Designing a minibinder against a GAF domain-containing protein

Our target is a GAF domain-containing protein from Actinomycetota.

Target sequence: MSTPDADELLRQAVATLAVREDCAWAGIFFVEEDRLVLGPEAGTPDPGRRTTVPVVWRDTRVAELAADGAVDPADLETVAAEIADLCLVGWDTGGESWES

Starting binder: SALRRLLIQRLRKMSKKDKHLFLALIAEAAANPELKELFRSSGSSKVYEMVKNLMPEFNAKKFAELFNEIIQDDDFVEALARRYRAQ

The two are predicted to dock like this:
């Protein structure tokens, strides 16, 4: 049992989305220079039903939050706002403790 | 802003080890106003001296330059400190 860190909080955010009846899958893509890099994800992807909203911190797009299914984009925008500062440093390798 | 975007890109290019150290120092400064002012007033030189034996010299200079830019921005400091804090 480990103390949650920001990577774990991001995993919890996508996991919480993916347990919704209207959401089959959720993921966070980090903006890495000229590309998007998938970090945390949960559920079973269904890319044909994907809705994506920007994750913006202080007017800067730092990531994109995506969900597959029928999730209201407004609900995704709420989550995106809550996690924006957690997305600043990108996705390191997921799950590793900052302390060792 | 364009500056913040550039600083975020530089931060993300750092190795995981260097990012962890960077965030730890930011979190220390966020918790200690006197330390924050020391970093803000010293430019990059104080941070460079602290890290120069922990990484190659080029990386230490880049680390310290980035730190000096970010430490001036309270919103950035607060966000990165939240990123670092356990719990």
């Amino acid at each position: 049992m480990s103390t949650p860190d920001a990577d774990e909080l991001l995993r919890q955010a996508v996991a919480t989305l993916a347990v919704r009846e209207d959401c089959a899958w959720a993921g966070i893509f980090f903006v890495e220079e000229d590309r998007l890099v998938l970090g945390p994800e949960a559920g079973t992807p269904d890319p044909g039903r994907r809705t994506t909203v920007p994750v913006v911190w202080r007017d800067t797009r730092v990531a994109e939050l995506a969900a597959d299914g029928a999730v209201d984009p407004a609900d995704l925008e709420t989550v995106a706002a809550e996690i924006a500062d957690l997305c600043l440093v990108g996705w390191d390798t997921g799950g590793e403790s900052w302390e060792s | 802003s364009a500056l913040r975007r550039l600083l975020i890109q530089r931060l993300r290019k750092m190795s995981k080890k260097d990012k962890h150290l960077f965030l730890a120092l930011i979190a220390e400064a966020a918790a200690n106003p006197e330390l924050k002012e020391l970093f803000r007033s010293s430019g990059s030189s104080k941070v460079y001296e602290m890290v120069k034996n922990l990484m190659p010299e080029f990386n230490a200079k880049k680390f310290a330059e980035l730190f000096n830019e970010i430490i001036q921005d309270d919103d950035f400091v607060e966000a990165l400190a939240r990123r670092y804090r356990a719990q």

The structures and binding effects we discuss are computed, and none has been tested experimentally.

Our first round mutates the binder's isoleucine 8 to leucine, leucine 23 to isoleucine and leucine 80 to isoleucine. If tested, this variant should come out behind the starting design. Originally, positions 8 and 80 rest against target Leu88, and position 23 against target Val89. Now no reliable pose emerges, suggesting that shape matters even among similar hydrophobic side chains.

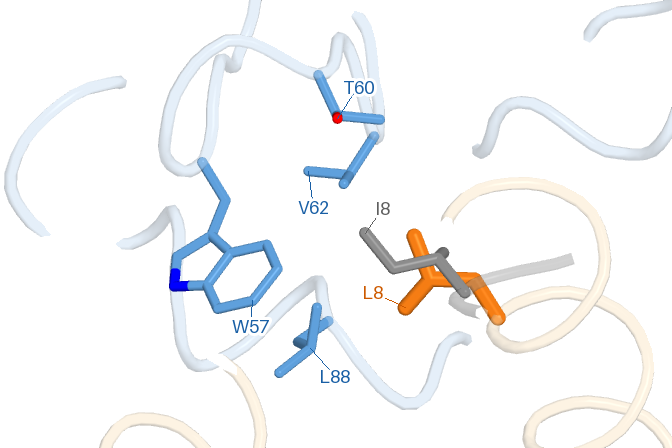
Isoleucine 8 to leucine near Trp57 and Leu88, with the old side chain gray, the new one orange and target residues blue. Each close-up shows one of several predicted models, with close polar atoms joined by dashes; the description keeps to bonds found in a majority of the models.

Next comes alanine 86 to arginine, which performs on par with the best design so far in the predictions. The alanine, near the binder's end, grazes target Thr3 and Pro4. Arginine lies against target Leu9 and Leu86, but these contacts bring no clear benefit, so we keep alanine.

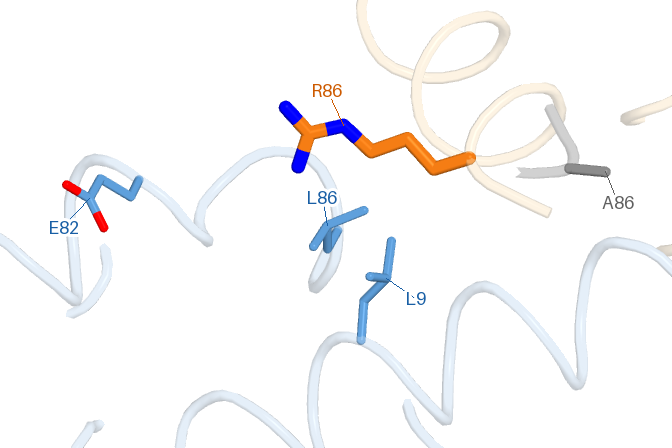
Alanine 86 to arginine near target Leu9, Glu82 and Leu86, with the old binder overlaid on the new pose.

Incorporating isoleucine 8 to glutamate and arginine 83 to tyrosine is predicted to reduce affinity. The first puts a charge where the binder meets target Leu88. The second removes a salt bridge to target Asp7 and a hydrogen bond to the target's Leu86 backbone. The pose becomes uncertain, and either mutation could be responsible.

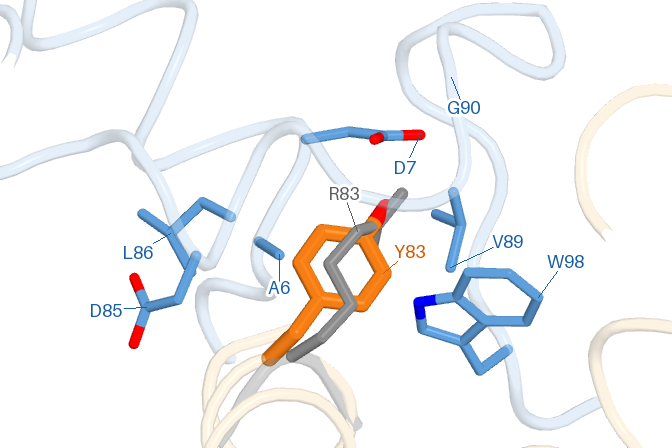
Arginine 83 to tyrosine, overlaid on the earlier pose, near target Asp7, Leu86 and Val89.

With arginine 12 to isoleucine, phenylalanine 76 to arginine and alanine 79 to leucine, binding is expected to decrease. Arg12, in the binder's first helix, hydrogen-bonds to the target backbone at Val31, Val62, Cys87 and Leu88, which isoleucine's side chain cannot do. In the sixth helix, Phe76 and Ala79 both touch target Trp57. The variant has no dependable placement.

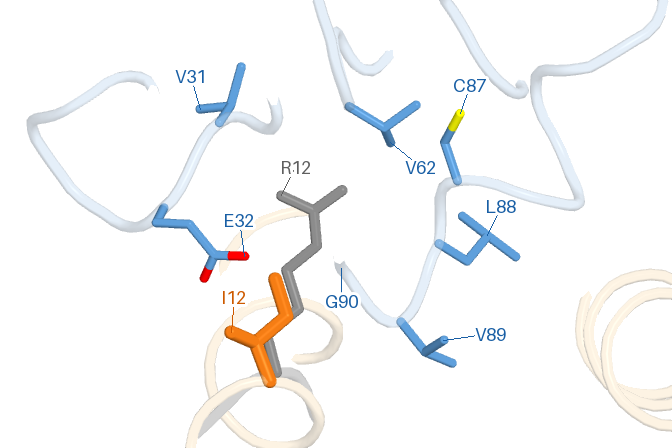
Arginine 12 to isoleucine, overlaid on the earlier pose, near target Val31, Val62 and Leu88.

Now take arginine 12 to glutamine, histidine 20 to tyrosine and phenylalanine 76 to threonine. The computed verdict is an impaired binder, without a clear pose. His20 has no lasting target contact to lose. Glutamine, however, lacks arginine's reach, and threonine offers target Trp57 and Leu88 much less surface than phenylalanine does.

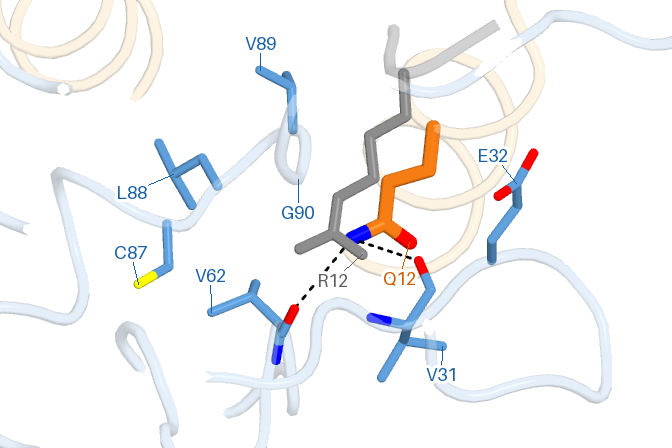
Arginine 12 to glutamine near target Val31, Glu32 and Cys87.

If we test isoleucine 8 to asparagine with alanine 79 to arginine, the variant should trail the best design so far. Its position on the target is unresolved. Plausibly, a polar amide is a poor partner for target Leu88, or arginine is too bulky beside target Trp57.

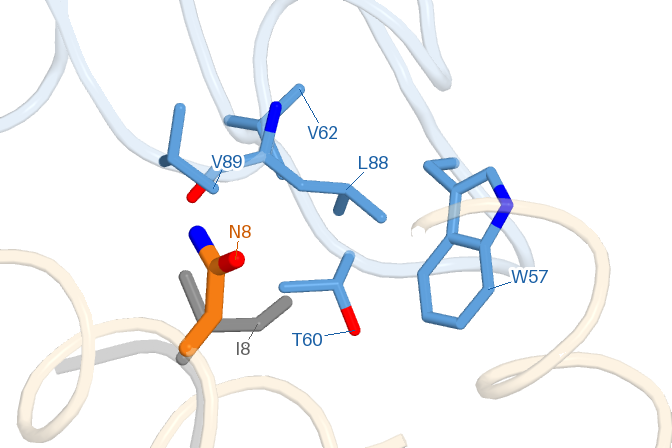
Isoleucine 8 to asparagine, overlaid on the earlier pose, near target Trp57 and Leu88.

Lysine 19 to tryptophan performs worse in the predictions. From the second helix, Lys19 donates a hydrogen bond to the backbone of target Val89. This mutation alone leaves the pose in doubt, perhaps because a rigid ring cannot reach the spot that lysine's flexible amine does.

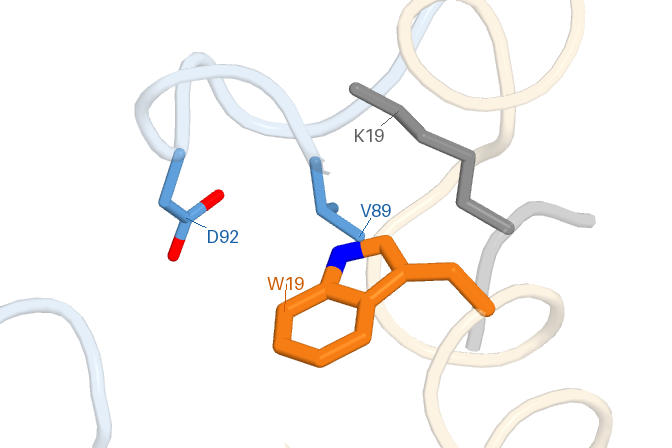
Lysine 19 to tryptophan near target Val89 and Asp92.

Combining arginine 12 to glutamate, phenylalanine 76 to leucine and leucine 80 to arginine is expected to lower affinity. We reverse the charge at position 12, remove the ring beside target Trp57 and put a charge against target Leu88. No convincing complex results, and we cannot divide the blame.

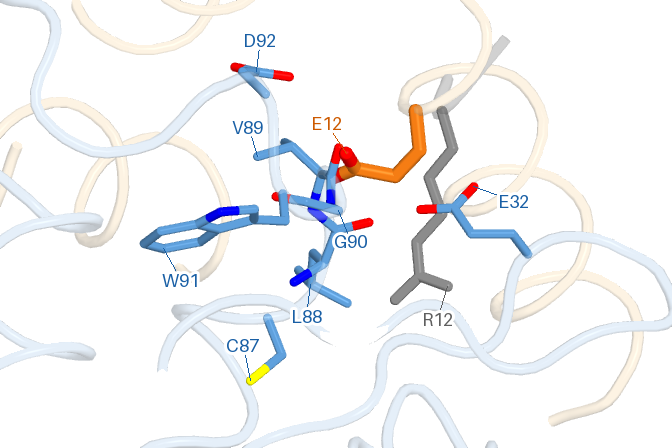
Arginine 12 to glutamate, overlaid on the earlier pose, near target Glu32, Cys87 and Leu88.

Once we make arginine 12 to methionine, lysine 16 to tyrosine and leucine 23 to glutamate, predicted binding falls. The original residues at 12 and 23 both lean on target Val89, while Lys16 touches target Asp92. The new contacts are uncertain, though a carboxylate is an unlikely match for valine.

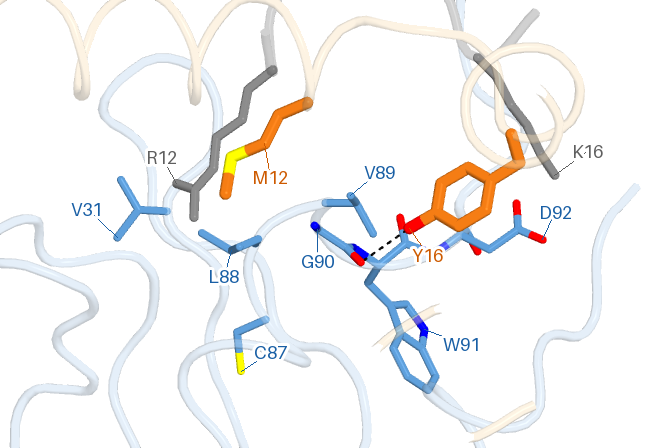
Arginine 12 to methionine and lysine 16 to tyrosine near target Val89 and Asp92.

For arginine 82 to lysine, the modeled verdict is an equivalent binder. Arg82, in the sixth helix, forms a salt bridge with target Asp85, whereas lysine only brushes it. That bridge seems to contribute little here. We retain arginine.

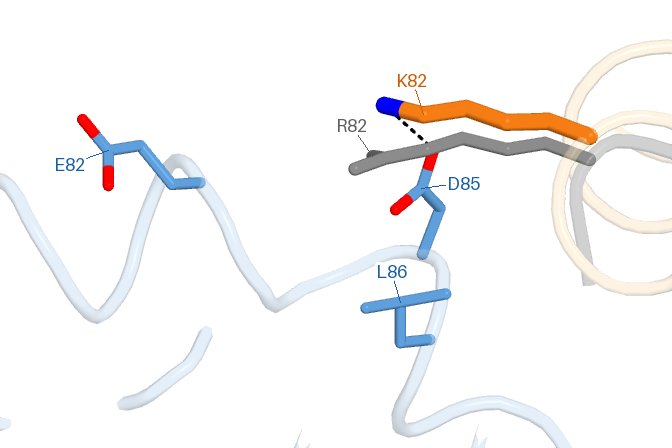
Arginine 82 to lysine near target Glu82, Asp85 and Leu86.

Tested by itself, arginine 12 to glutamate should finish behind the best design so far. This mutation is enough to unsettle the pose. Backbone carbonyl oxygens need hydrogen-bond donors, which arginine supplies and glutamate lacks, and nearby target Glu32 may repel the new charge.

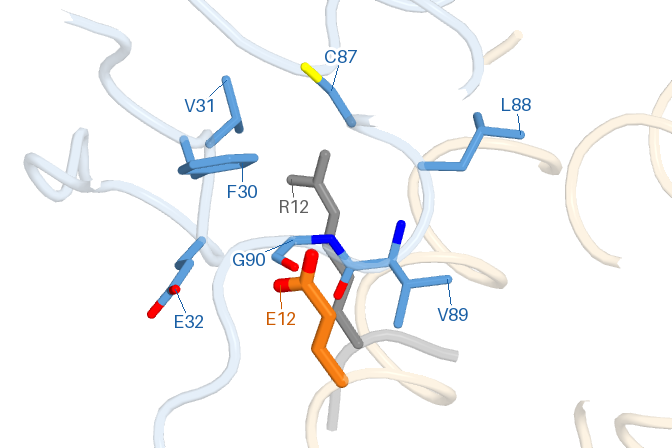
Arginine 12 to glutamate near target Val31, Glu32 and Cys87.

Arginine 12 to methionine, also alone, fares worse in the calculations. Methionine is long and uncharged, and might preserve the packing against target Val89 and Gly90, yet it yields no trustworthy pose. So the likely problem is the loss of arginine's charged, hydrogen-bonding tip.

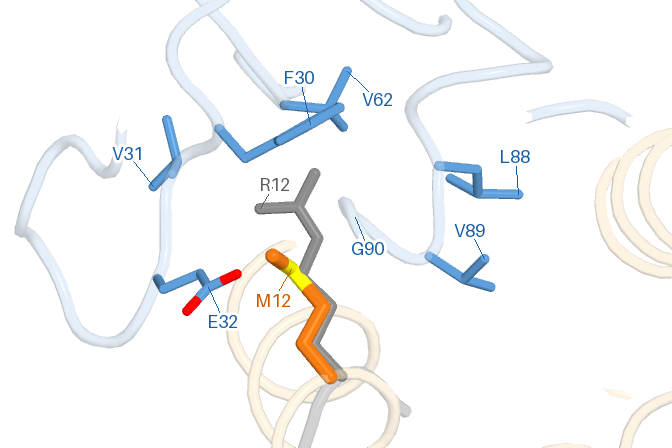
Arginine 12 to methionine near target Val31, Val62 and Val89.

Introducing phenylalanine 76 to leucine and glutamine 87 to methionine is predicted to weaken binding, with the pose again unclear. The terminal Gln87 hardly reaches target Thr3 and Pro4, while Phe76 contacts both Trp57 and Leu88 of the target. Losing the ring is the likelier cause, although this pair cannot prove it.

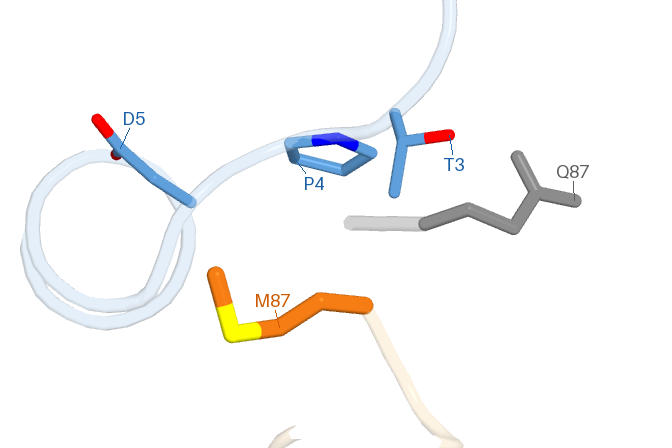
Glutamine 87 to methionine near target Thr3, Pro4 and Asp5.

With arginine 12 to alanine, histidine 20 to lysine and phenylalanine 58 to alanine, we expect binding to decline. Neither His20 nor Phe58 holds a consistent target contact in the starting design. Removing Arg12's hydrogen bonds could by itself explain why this variant finds no secure placement.

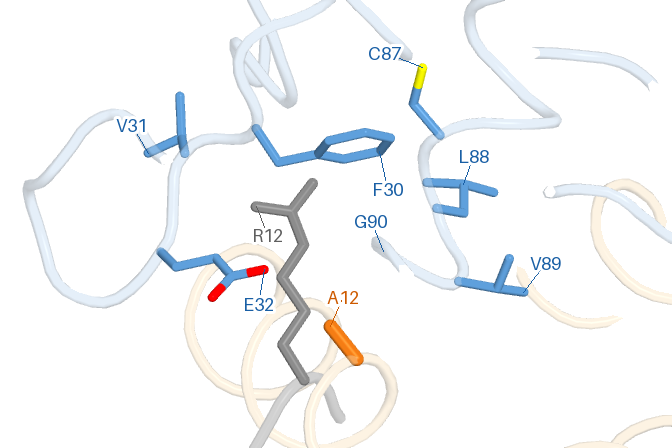
Arginine 12 to alanine near target Val31, Cys87 and Leu88.

Consider arginine 12 to isoleucine, aspartate 75 to serine and alanine 86 to glutamine. The prediction is a poorer binder, with no settled pose. Besides giving up Arg12, it removes the charge that pairs Asp75 with target Arg58. The best design so far remains our starting sequence.

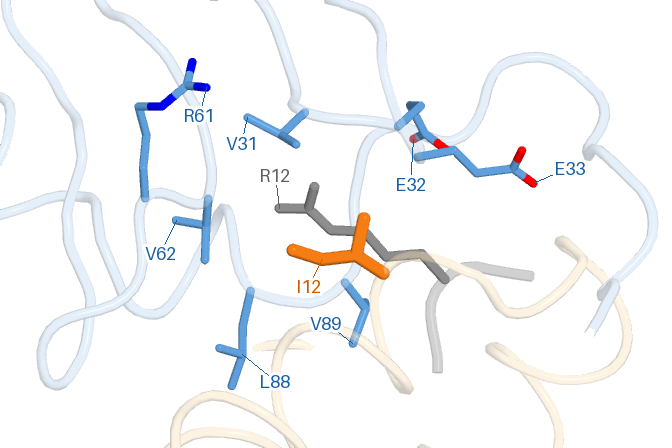
Arginine 12 to isoleucine near target Val31, Arg61 and Val62.

If arginine 83 to leucine is tested, it should come out far ahead of the best design so far. Arginine touches target Ala6, Leu86 and Val89, bridges to Asp7 and hydrogen-bonds to the Leu86 backbone. Leucine gives up those polar bonds and nestles against target Asp85, Leu86 and Val89. A compact hydrophobic side chain apparently suits this patch better, perhaps by avoiding the cost of partly burying a charge. We carry Leu83 forward.

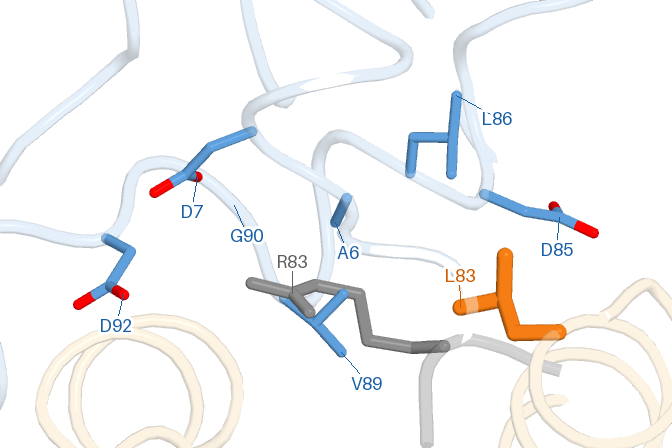
Arginine 83 to leucine near target Asp7, Asp85, Leu86 and Val89.

On that background, arginine 10 to phenylalanine with phenylalanine 58 to lysine performs about the same in the predictions. Position 10 goes from grazing target Trp98 to packing against it, with a backbone hydrogen bond too. Position 58, which touches Trp98 in the Leu83 design, largely lets go. The effects may cancel, and we leave this pair behind.

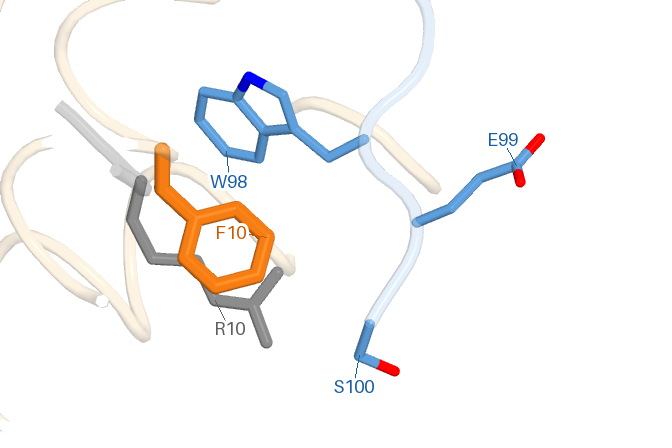
Arginine 10 to phenylalanine near target Trp98, Glu99 and Ser100.

Incorporating phenylalanine 58 to lysine with alanine 79 to serine is predicted to boost affinity. Lys58 makes no steady target contact. Ser79 keeps alanine's packing against target Trp57 and adds hydrogen bonds to Trp57 and Asp85, while the binder's Ile8 gains contact with Trp57. The small hydroxyl is an appealing explanation, but serine is never tried alone. Both mutations join the best design so far.

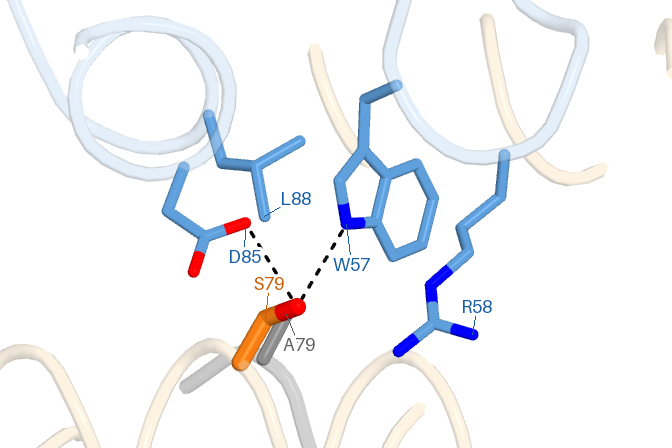
Alanine 79 to serine near target Trp57 and Asp85.

Once we add aspartate 18 to tyrosine, proline 56 to lysine and lysine 62 to arginine, binding is expected to increase. Tyr18 reaches target Trp98, where aspartate had no stable contact. Arg62 packs against that same ring, as lysine did, and Lys56 newly skims target Ser100, while the binder's Leu66 loses touch with Trp98. Aromatic packing may help, as may extra positive charge near the target's acidic tail, but their shares are unknown. We keep all three.

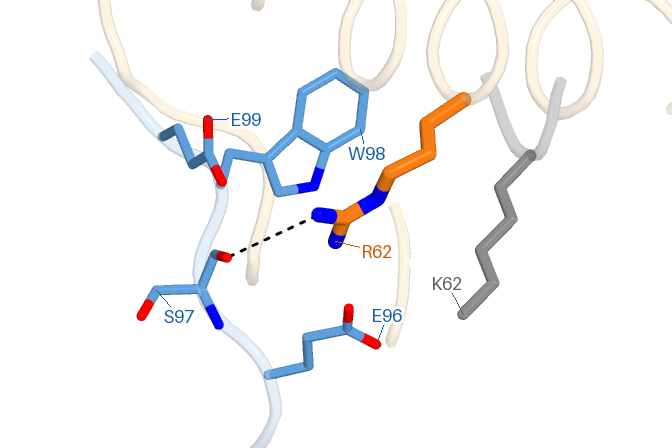
Lysine 62 to arginine near target Glu96, Trp98 and Glu99.

This gives our best design overall, carrying Tyr18, Lys56, Lys58, Arg62, Ser79 and Leu83. It has a confidently modeled interface and is predicted to bind far better than the starting design.

Final binder: SALRRLLIQRLRKMSKKYKHLFLALIAEAAANPELKELFRSSGSSKVYEMVKNLMKEKNAKRFAELFNEIIQDDDFVESLARLYRAQ

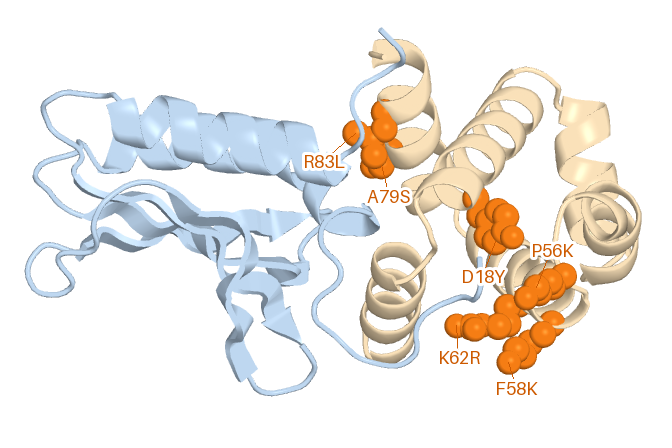
The final complex, with the target pale blue, the binder pale orange and side chains that differ from the start as orange spheres.

So what does this target want? The predictions favor arginine at binder position 12 and lysine at 19, both donating hydrogen bonds to the target backbone. They favor leucine at 83, against target Leu86 and Val89, the clearest single gain. They also support keeping Ile8, Phe76 and Leu80 as hydrophobic cover for target Leu88, with a small serine at 79 between target Trp57 and Asp85, although that evidence comes from combined mutations.

Around this core, the favored design surrounds target Trp98 with side chains including Tyr18 and Arg62. It also matches charges, pairing its Asp75 with target Arg58 and its Lys58 with target Glu99. Positions 82 and 86 tolerate the substitutions tried. The predictions argue against replacing Arg12 or putting tryptophan at 19 and, less directly, against charged or reshaped side chains facing target Leu88 and bulky ones at binder position 79.